The target was a DUF3168 domain-containing protein from Deinococcus.

Target sequence: MSGPYDVLADAYAALLELTERVYLPDQSLPDDETPLIRLDLIGWTDRARYGSASALTRIQVSVWANSLDAAISLHQQARERLVGLRYRPDGGGQLSDPDTKQFGWRADYRR

Starting nanobody, numbered sequentially along the chain: DVQLQASGGGSVQAGGSLRLSCVASQNIFEFYPSGWYRQVPGSQRERVALIFGSKIVYAGSVEGRFTISRDNAKNSIYLQMNNLKPEDSAVYYCRAVAKNDYWGQGTQVTVSS

The two are predicted to dock like this:
């Protein structure tokens, strides 16, 4: 069976070029092992146009690193890979985790 | 809890073939990114092949010579390695990235000139 994450397979493979620590929605993240990328499937939306319908896939890419500069840099590289796969960026922002003191950047993409 | 058991390594002459096997204790390869990595002493592990759903990707250095496959009935993935070269000598590890990040124990491949 192609699992429910099969729609993510090309994005997952592209992000693996940046780090071996790429995680899917149901995976536990390591506490201390950065840099890492989390890839989430956050939605699916029908779009209708002149009697036809198309579906959009919405994904969220979160990167975590031990500095803000590293998180932003990793995210920029991820963005380039996803744009190459015809994803369009659709918002984002900084994250922080006060418990681990790690820095994150999260962005949404749709295709 | 999932265990991965790698096997099939050995010594061969350049140009030879080997087939590696990795058996999981649960049906994990069907649903999750899985693959083969290799490591020579003093270097980082490098990805050799990935299989995730219908997506298969190879490292450029092995494309055309190695083939990854999956047999869900046997909870197994395989790496068929043809036209082996001395630079393919390494410990080969299978990996599955599921609820946790699982690695096999490794199997040695040695290719002689």
């Amino acid at each position: 069976m192609s699992g429910p994450y099969d729609v993510l397979a090309d994005a997952y493979a592209a992000l693996l070029e940046l780090t071996e620590r790429v995680y899917l929605p149901d995976q536990s993240l390591p506490d201390d092992e950065t840099p890492l990328i989390r890839l989430d499937l956050i939605g699916w939306t029908d779009r209708a146009r002149y009697g036809s319908a198309s579906a959009l896939t919405r994904i969220q890419v979160s990167v975590w690193a031990n500095s803000l500069d590293a998180a932003i840099s990793l995210h920029q590289q991820a963005r380039e890979r996803l744009v190459g796969l015809r994803y369009r960026p659709d918002g984002g922002g900084q994250l922080s985790d006060p418990d681990t003191k790690q820095f994150g950047w999260r962005a949404d993409y749709r295709r | 809890d999932v265990q991965l058991q790698a096997s099939g390594g050995g010594s061969v002459q350049a140009g030879g073939s080997l087939r590696l096997s990795c058996v999981a204790s649960q049906n994990i390869f069907e649903f999750y990114p899985s693959g083969w990595y290799r490591q020579v002493p003093g270097s980082q592990r490098e990805r050799v092949a990935l299989i995730f759903g219908s997506k298969i990707v190879y490292a450029g250095s092995v494309e055309g010579r190695f083939t990854i496959s999956r047999d869900n009935a046997k909870n197994s993935i395989y790496l068929q390695m043809n036209n082996l070269k001395p630079e393919d000598s390494a410990v080969y590890y299978c990996r599955a990235v599921a609820k946790n990040d699982y690695w096999g124990q490794g199997t040695q491949v040695t290719v002689s000139s």

All structures and outcomes described here were computed, and none was measured.

The first design carried Val97→Ala in the binder's CDR3, where valine only grazed target Tyr12 and Gln27. The binder ended up with better predicted binding and became the parent, the base for further edits. The Ala97 backbone hydrogen-bonded to target Gln27, perhaps because removing the branched side chain let the loop settle closer.

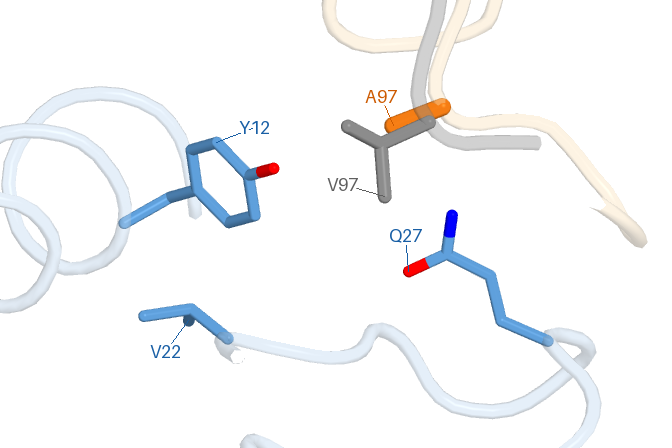
Val97→Ala beside target Tyr12, Val22 and Gln27, with the old side chain gray, the new one orange and target residues blue. These views use one predicted model apiece and draw its polar contacts as dashes; the text goes by what most predictions agree on, which may be fewer bonds.

Ala97→Lys replaced the alanine whose backbone bonded to target Gln27. Computationally, this design bound comparably to the parent, which was retained. Lysine kept that bond, reached the backbone of target Glu20 and Val22, and lay against Tyr23. Binder Ala98 lost its own bond to Gln27, possibly offsetting the gains.

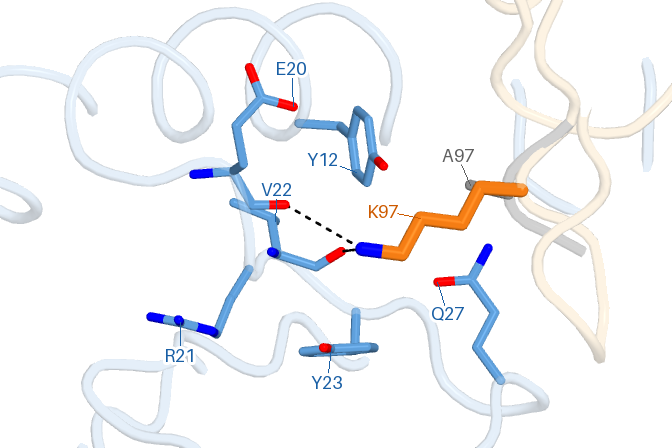
Ala97→Lys with target Glu20, Val22, Tyr23 and Gln27.

Phe52→Val changed a CDR2 ring that rested against target Tyr5, Ala9, Tyr12 and Leu24. The modeled complex suggested looser binding than the parent's. Valine reached only Ala9, and binder Phe31 lost contact with target Pro4. The smaller side chain probably left this hydrophobic patch underfilled.

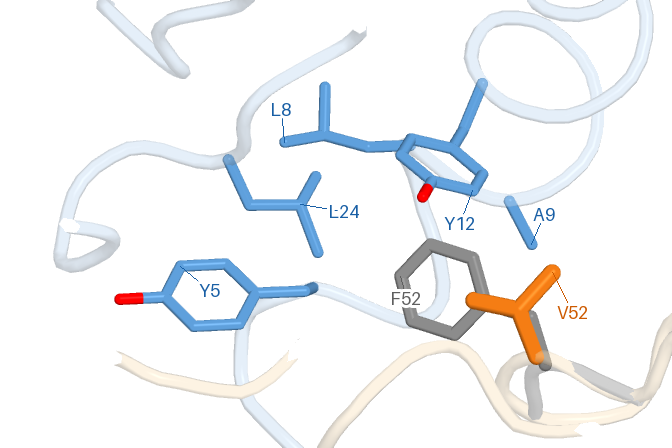
Phe52→Val with target Tyr5, Ala9, Tyr12 and Leu24.

Ala97→Trp again altered the residue whose backbone met target Gln27. The prediction flagged it as probably looser than the parent. The bond persisted, but the indole added no steady contact, and its rigid bulk may have been harder to accommodate than a flexible lysine.

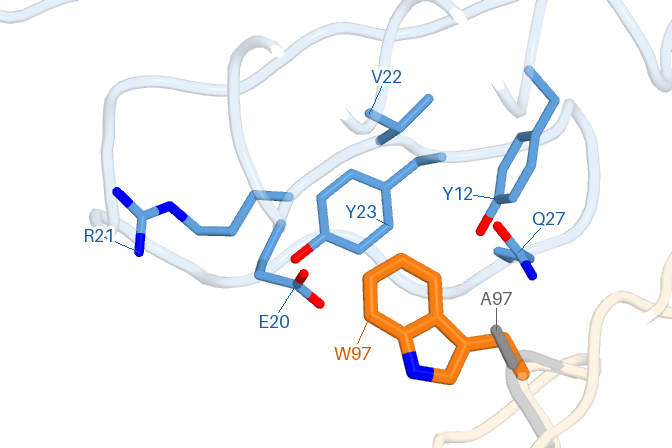
Ala97→Trp with target Tyr12, Tyr23 and Gln27.

Phe31→Tyr and Leu50→Arg came together. In CDR1, Phe31 touched target Gly3 and Pro4, while Leu50 in CDR2 lay on the target helix at Tyr12, Ala13 and Leu16. The pair seemed to hurt predicted binding severely. No reliable pose emerged, so new contacts could not be assigned, although burying a charge against that nonpolar surface would plausibly be costly.

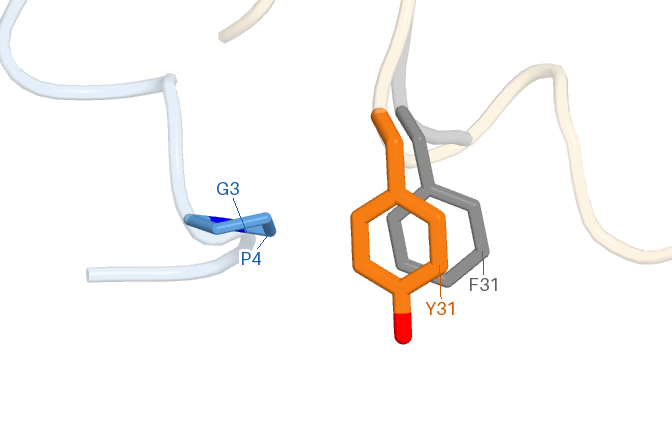
Phe31→Tyr with target Gly3 and Pro4.

Tyr32→Val and Phe52→Val replaced, respectively, a hydrogen-bond partner of target Asp26 and the ring covering the hydrophobic patch. Predicted binding ended up worse than the parent's. Val32 made no steady contact, Val52 touched only target Ala9 and Tyr12, and binder Phe31 and Leu50 lost some packing. Since Phe52→Val was already unfavorable alone, the cost of losing Tyr32 remained unclear.

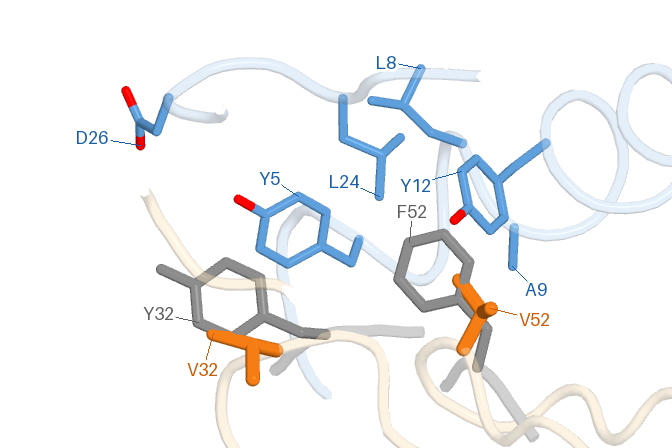
Tyr32→Val and Phe52→Val with target Tyr5, Ala9, Tyr12 and Asp26.

Leu50→Phe altered the contact with target Tyr12, Ala13 and Leu16, and Lys99→Trp changed a CDR3 residue bonded backbone to backbone with target Ser28. Computationally, the design bound much like the parent and was not kept. Phe50 covered the same residues, Trp99 merely brushed target Asp26 through Ser28, and binder Phe31 left target Pro4. The edits may have been individually mild or mutually offsetting.

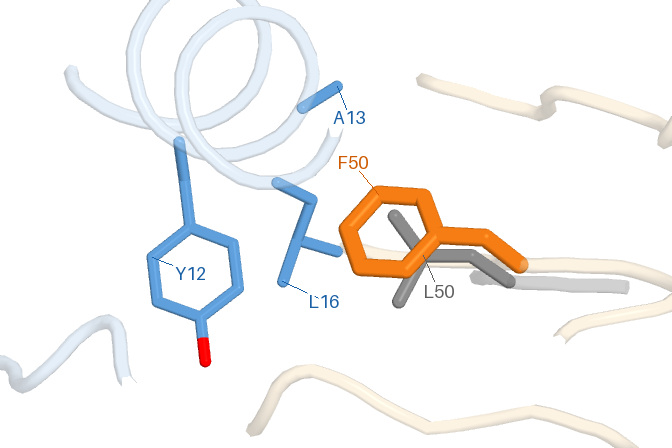
Leu50→Phe with target Tyr12, Ala13 and Leu16.

The next design combined Gly53→Asn, at a glycine that skimmed target Asp6, with Ala98→Pro, at a backbone bond to target Gln27. The model suggested that the pair loosened binding. Asn53 packed and hydrogen-bonded with Asp6, and Pro98 kept its bond, but binder Tyr32 lost target Asp26 and binder Leu50 lost target Tyr12 and Ala13. Either edit could have restricted the backbone and shifted the fit.

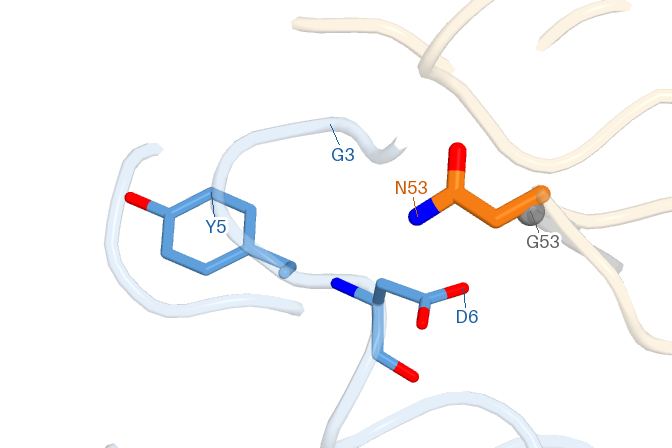
Gly53→Asn with target Gly3, Tyr5 and Asp6.

Phe52→Asp and Gly53→Arg replaced the ring on the hydrophobic patch and the glycine near target Asp6. The prediction flagged this design as probably far looser than the parent. It could not be placed confidently on the target, but a carboxylate would be an unlikely substitute for a ring on a nonpolar surface.

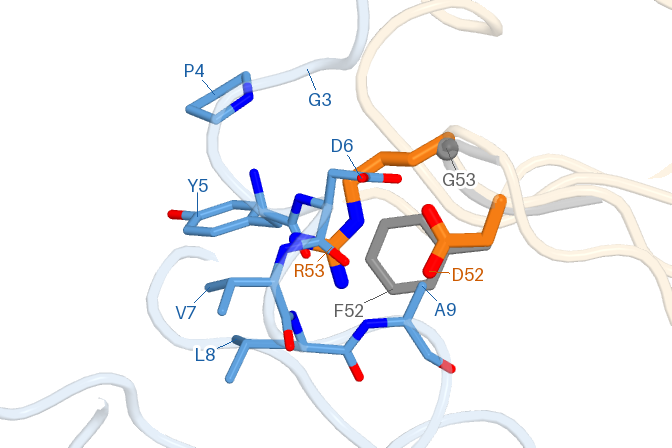
Phe52→Asp and Gly53→Arg laid onto the parent's pose, with target Tyr5, Asp6 and Ala9.

Pro33→Ala, Leu50→Phe, Phe52→Tyr and Ser54→Leu were made together. Pro33 had touched target Tyr12 and Leu24, Leu50 and Phe52 had covered the helix face, and the Ser54 backbone had bonded to target Asp6. The set appeared to hurt computed binding greatly. Ala33 lost Leu24, Leu54 lost the Asp6 bond, Tyr52 traded target Tyr5 for Leu8, and Phe50 kept its partners. Bonds from binder Tyr32 and Ala97 also disappeared, suggesting a broad disturbance attributable to no single edit.

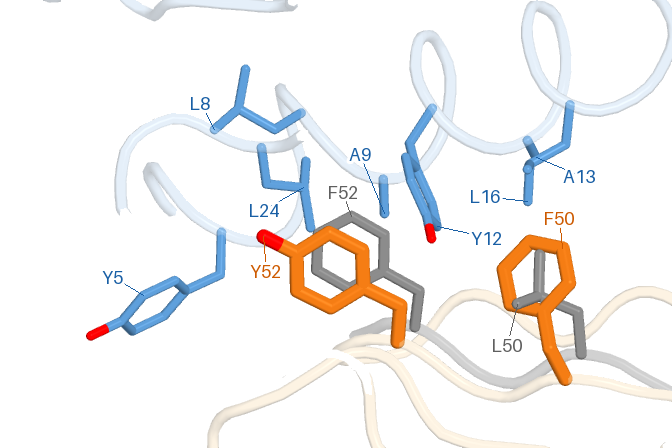
Leu50→Phe and Phe52→Tyr with target Leu8, Ala9, Tyr12 and Leu16.

Phe31→Asn, Phe52→Tyr, Gly53→Ala and Ser54→Thr changed residues facing target Gly3 and Pro4, the hydrophobic patch, and Asp6. Predicted binding ended up about as before, and the parent stayed. Asn31 and Tyr52 hydrogen-bonded to the target backbone at Gly3 and Tyr5, respectively, and Ala53 leaned on Asp6. These gains perhaps balanced the contacts lost at binder positions 32, 50 and 54.

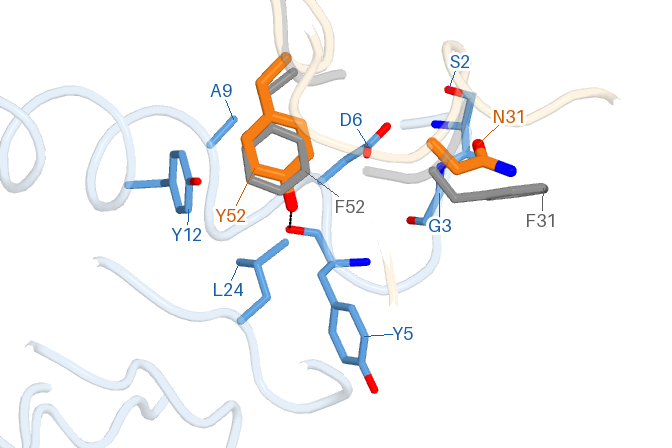
Phe31→Asn and Phe52→Tyr with target Gly3, Tyr5, Ala9 and Tyr12.

Ser34→Ala changed a CDR1 residue without steady target contact, and Lys55→Val a CDR2 residue lying along target Ala9, Asp10 and Ala13. Computationally, this design bound more favorably and became the parent. Ala34 still made no steady contact, Val55 kept Ala9 and Asp10, and binder Arg47 gained a hydrogen bond to the backbone of target Leu16. The binder may have seated better against the helix, though neither edit was tested alone.

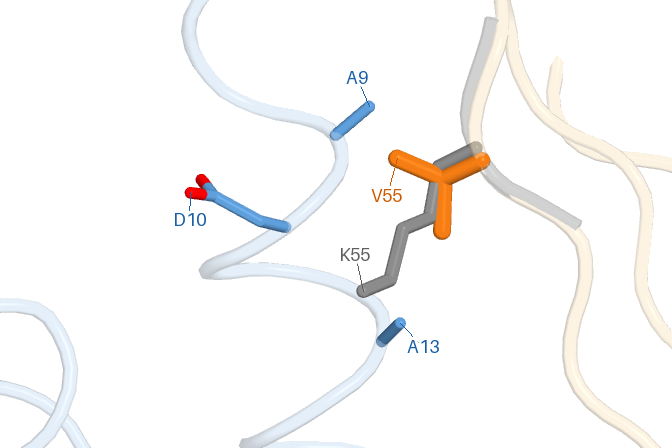
Lys55→Val with target Ala9, Asp10 and Ala13.

Phe52→Trp enlarged the ring on the hydrophobic patch, alongside Ala98→Pro at the backbone bond to target Gln27. The modeled complex suggested much looser binding. Trp52 kept the old partners and added target Leu8, and Pro98 retained its bond, so the contacts did not explain the drop. Crowding by tryptophan or strain from proline was possible.

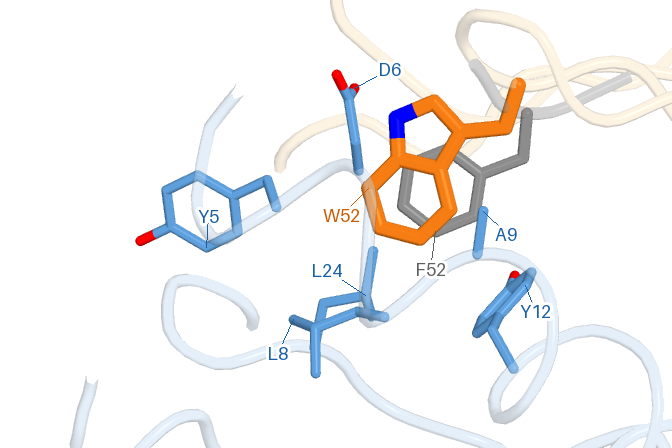
Phe52→Trp with target Tyr5, Leu8, Ala9, Tyr12 and Leu24.

Phe31→Tyr was then made alone, at a position lacking steady target contact in this parent. It was predicted to be probably indistinguishable from the parent and was not kept. Tyr31 touched target Gly3, apparently to little effect. This pointed to Leu50→Arg as the likelier cause of the earlier pair's decline, although the parents differed.

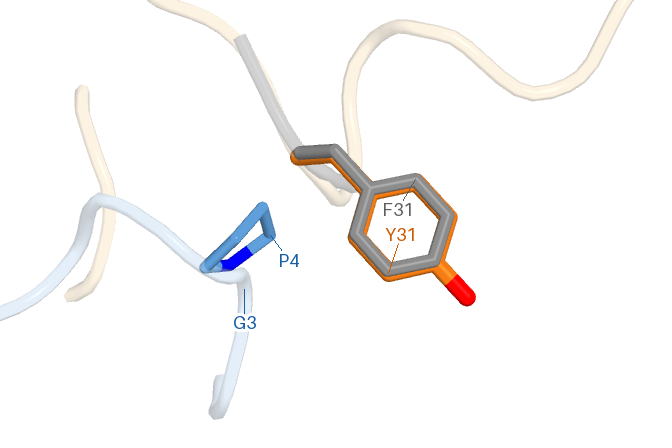
Phe31→Tyr with target Gly3 and Pro4.

Leu50→Trp and Val55→Tyr replaced aliphatic residues, the first touching target Ala13 and Leu16 and the second Ala9 and Asp10. The pair seemed to weaken predicted binding sharply. Trp50 exchanged Ala13 for target Tyr12, while Tyr55 kept the same partners. The large rings together may have fitted poorly against the helix, but the contacts gave little explanation.

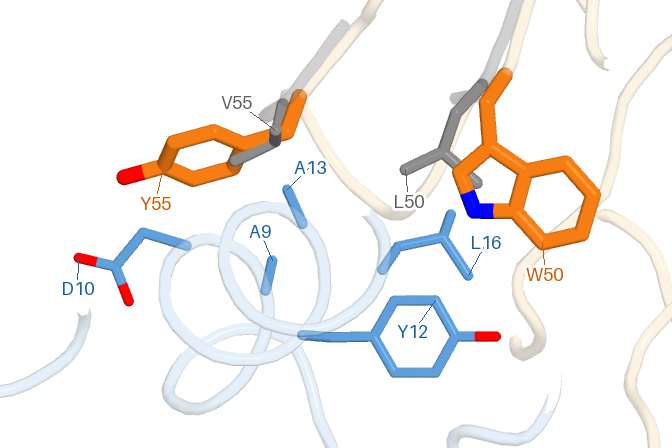
Leu50→Trp and Val55→Tyr with target Ala9, Asp10, Tyr12 and Leu16.

Glu30→Arg and Phe31→Tyr altered neighboring CDR1 residues, neither in steady contact with the target. Computed binding ended up about the same, leaving the parent in place. Arg30 grazed target Met1 and Tyr31 rested on Gly3 and Pro4, contacts perhaps too peripheral to matter.

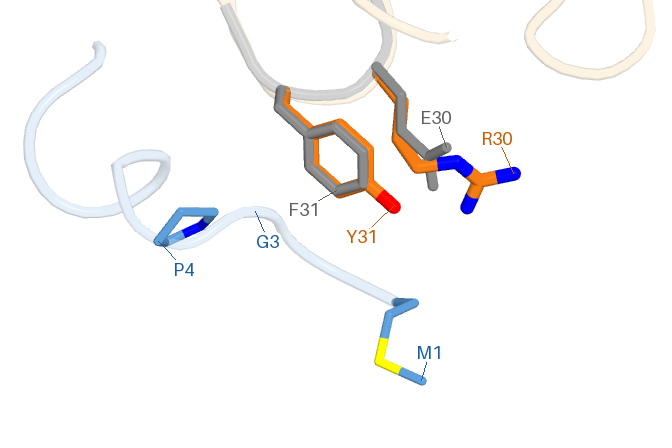
Glu30→Arg and Phe31→Tyr with target Met1, Gly3 and Pro4.

Glu30→Arg alone reversed the charge of that noncontacting residue. Computationally, the design bound comparably to the parent and was set aside. Arg30 lay against target Met1, while binder Arg47 lost its bond to target Leu16. The charge reversal by itself apparently offered little.

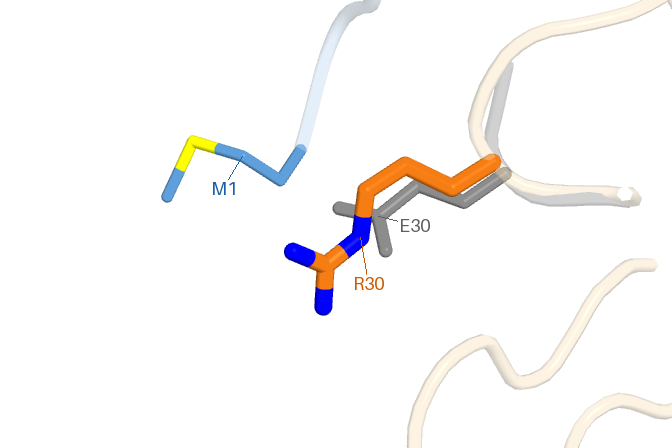
Glu30→Arg with target Met1.

Glu30→Arg was next combined with Phe31→Val, Val57→Thr and Asn100→Tyr. Glu30 and Phe31 had no steady partners, while Val57 and Asn100 lightly touched target Ala13 and Ser28, respectively. The modeled complex suggested tighter binding, and this design became the parent. Arg30 hydrogen-bonded to the backbone of target Ser2, Val31 nestled against target Pro4 and Tyr5, and Tyr100 lay on Ser28, while Thr57 remained marginal. Closer contact at both target loops probably helped, but no edit could be credited individually.

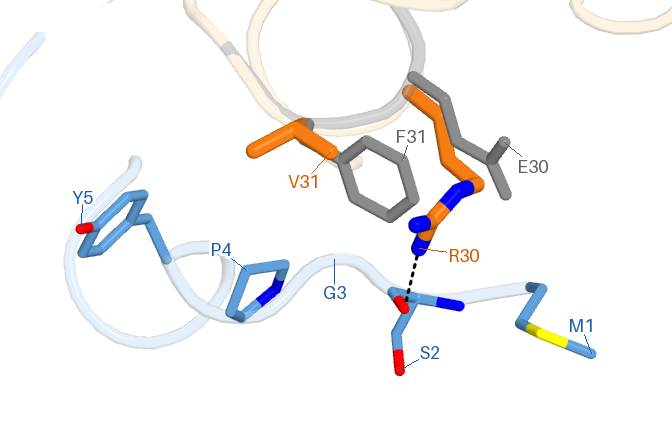
Glu30→Arg and Phe31→Val with target Ser2, Pro4 and Tyr5.

Ile28→Val changed a CDR1 residue without steady target contact, and Ala97→Glu the residue bonded through its backbone to target Gln27. The pair seemed to hurt predicted binding. Val28 gained no contact, and Glu97 kept its bond and added one to target Tyr12, but binder Tyr37 lost its packing against target Glu20. A carboxylate near Glu20 may have been unfavorable, though this edit was not isolated.

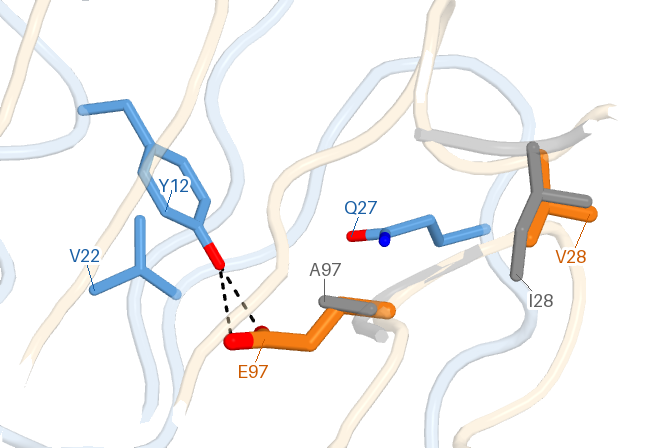
Ile28→Val and Ala97→Glu with target Tyr12, Val22 and Gln27.

The best design overall carried Glu30→Arg, Phe31→Val, Ser34→Ala, Lys55→Val, Val57→Thr, Val97→Ala and Asn100→Tyr. It was predicted to bind far better than the starting nanobody, with a confidently modeled interface.

Final sequence: DVQLQASGGGSVQAGGSLRLSCVASQNIFRVYPAGWYRQVPGSQRERVALIFGSVITYAGSVEGRFTISRDNAKNSIYLQMNNLKPEDSAVYYCRAAAKYDYWGQGTQVTVSS

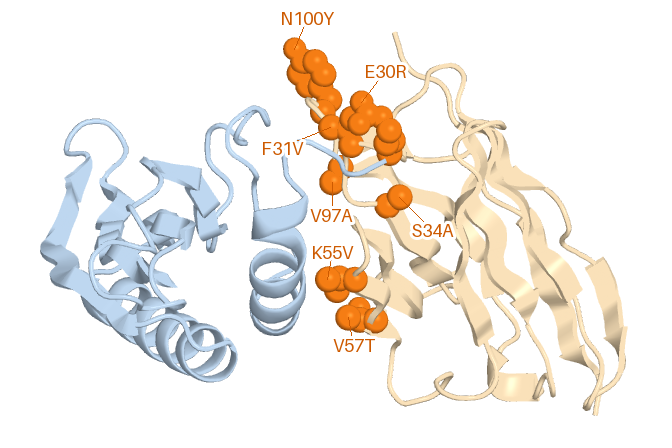
The final complex, with the target pale blue, the binder pale orange and side chains that differ from the start as orange spheres.

The predictions favored a binder that covered the target's nonpolar helix face with closely sized side chains. Binder Phe52 sat on target Tyr5, Ala9, Tyr12 and Leu24, supported by binder Pro33, Leu50 and Val55. Around this core, the binder's Tyr37, Arg47 and Arg95 held target Glu20 through hydrogen bonding and salt bridges, its Tyr32 bonded to target Asp26, and its backbone at positions 97 to 99 engaged target Gln27 and Ser28. A small alanine or flexible lysine suited position 97, and the combination including Arg30, Val31 and Tyr100 extended contact along the target's loops.

The predictions disfavored valine at binder position 52 and valine or tryptophan at 97. On the less direct evidence of combined edits, they also argued against charge at 50 or 52, tryptophan at either, glutamate at 97 and proline at 98. Added contacts often brought no predicted benefit when existing ones were lost.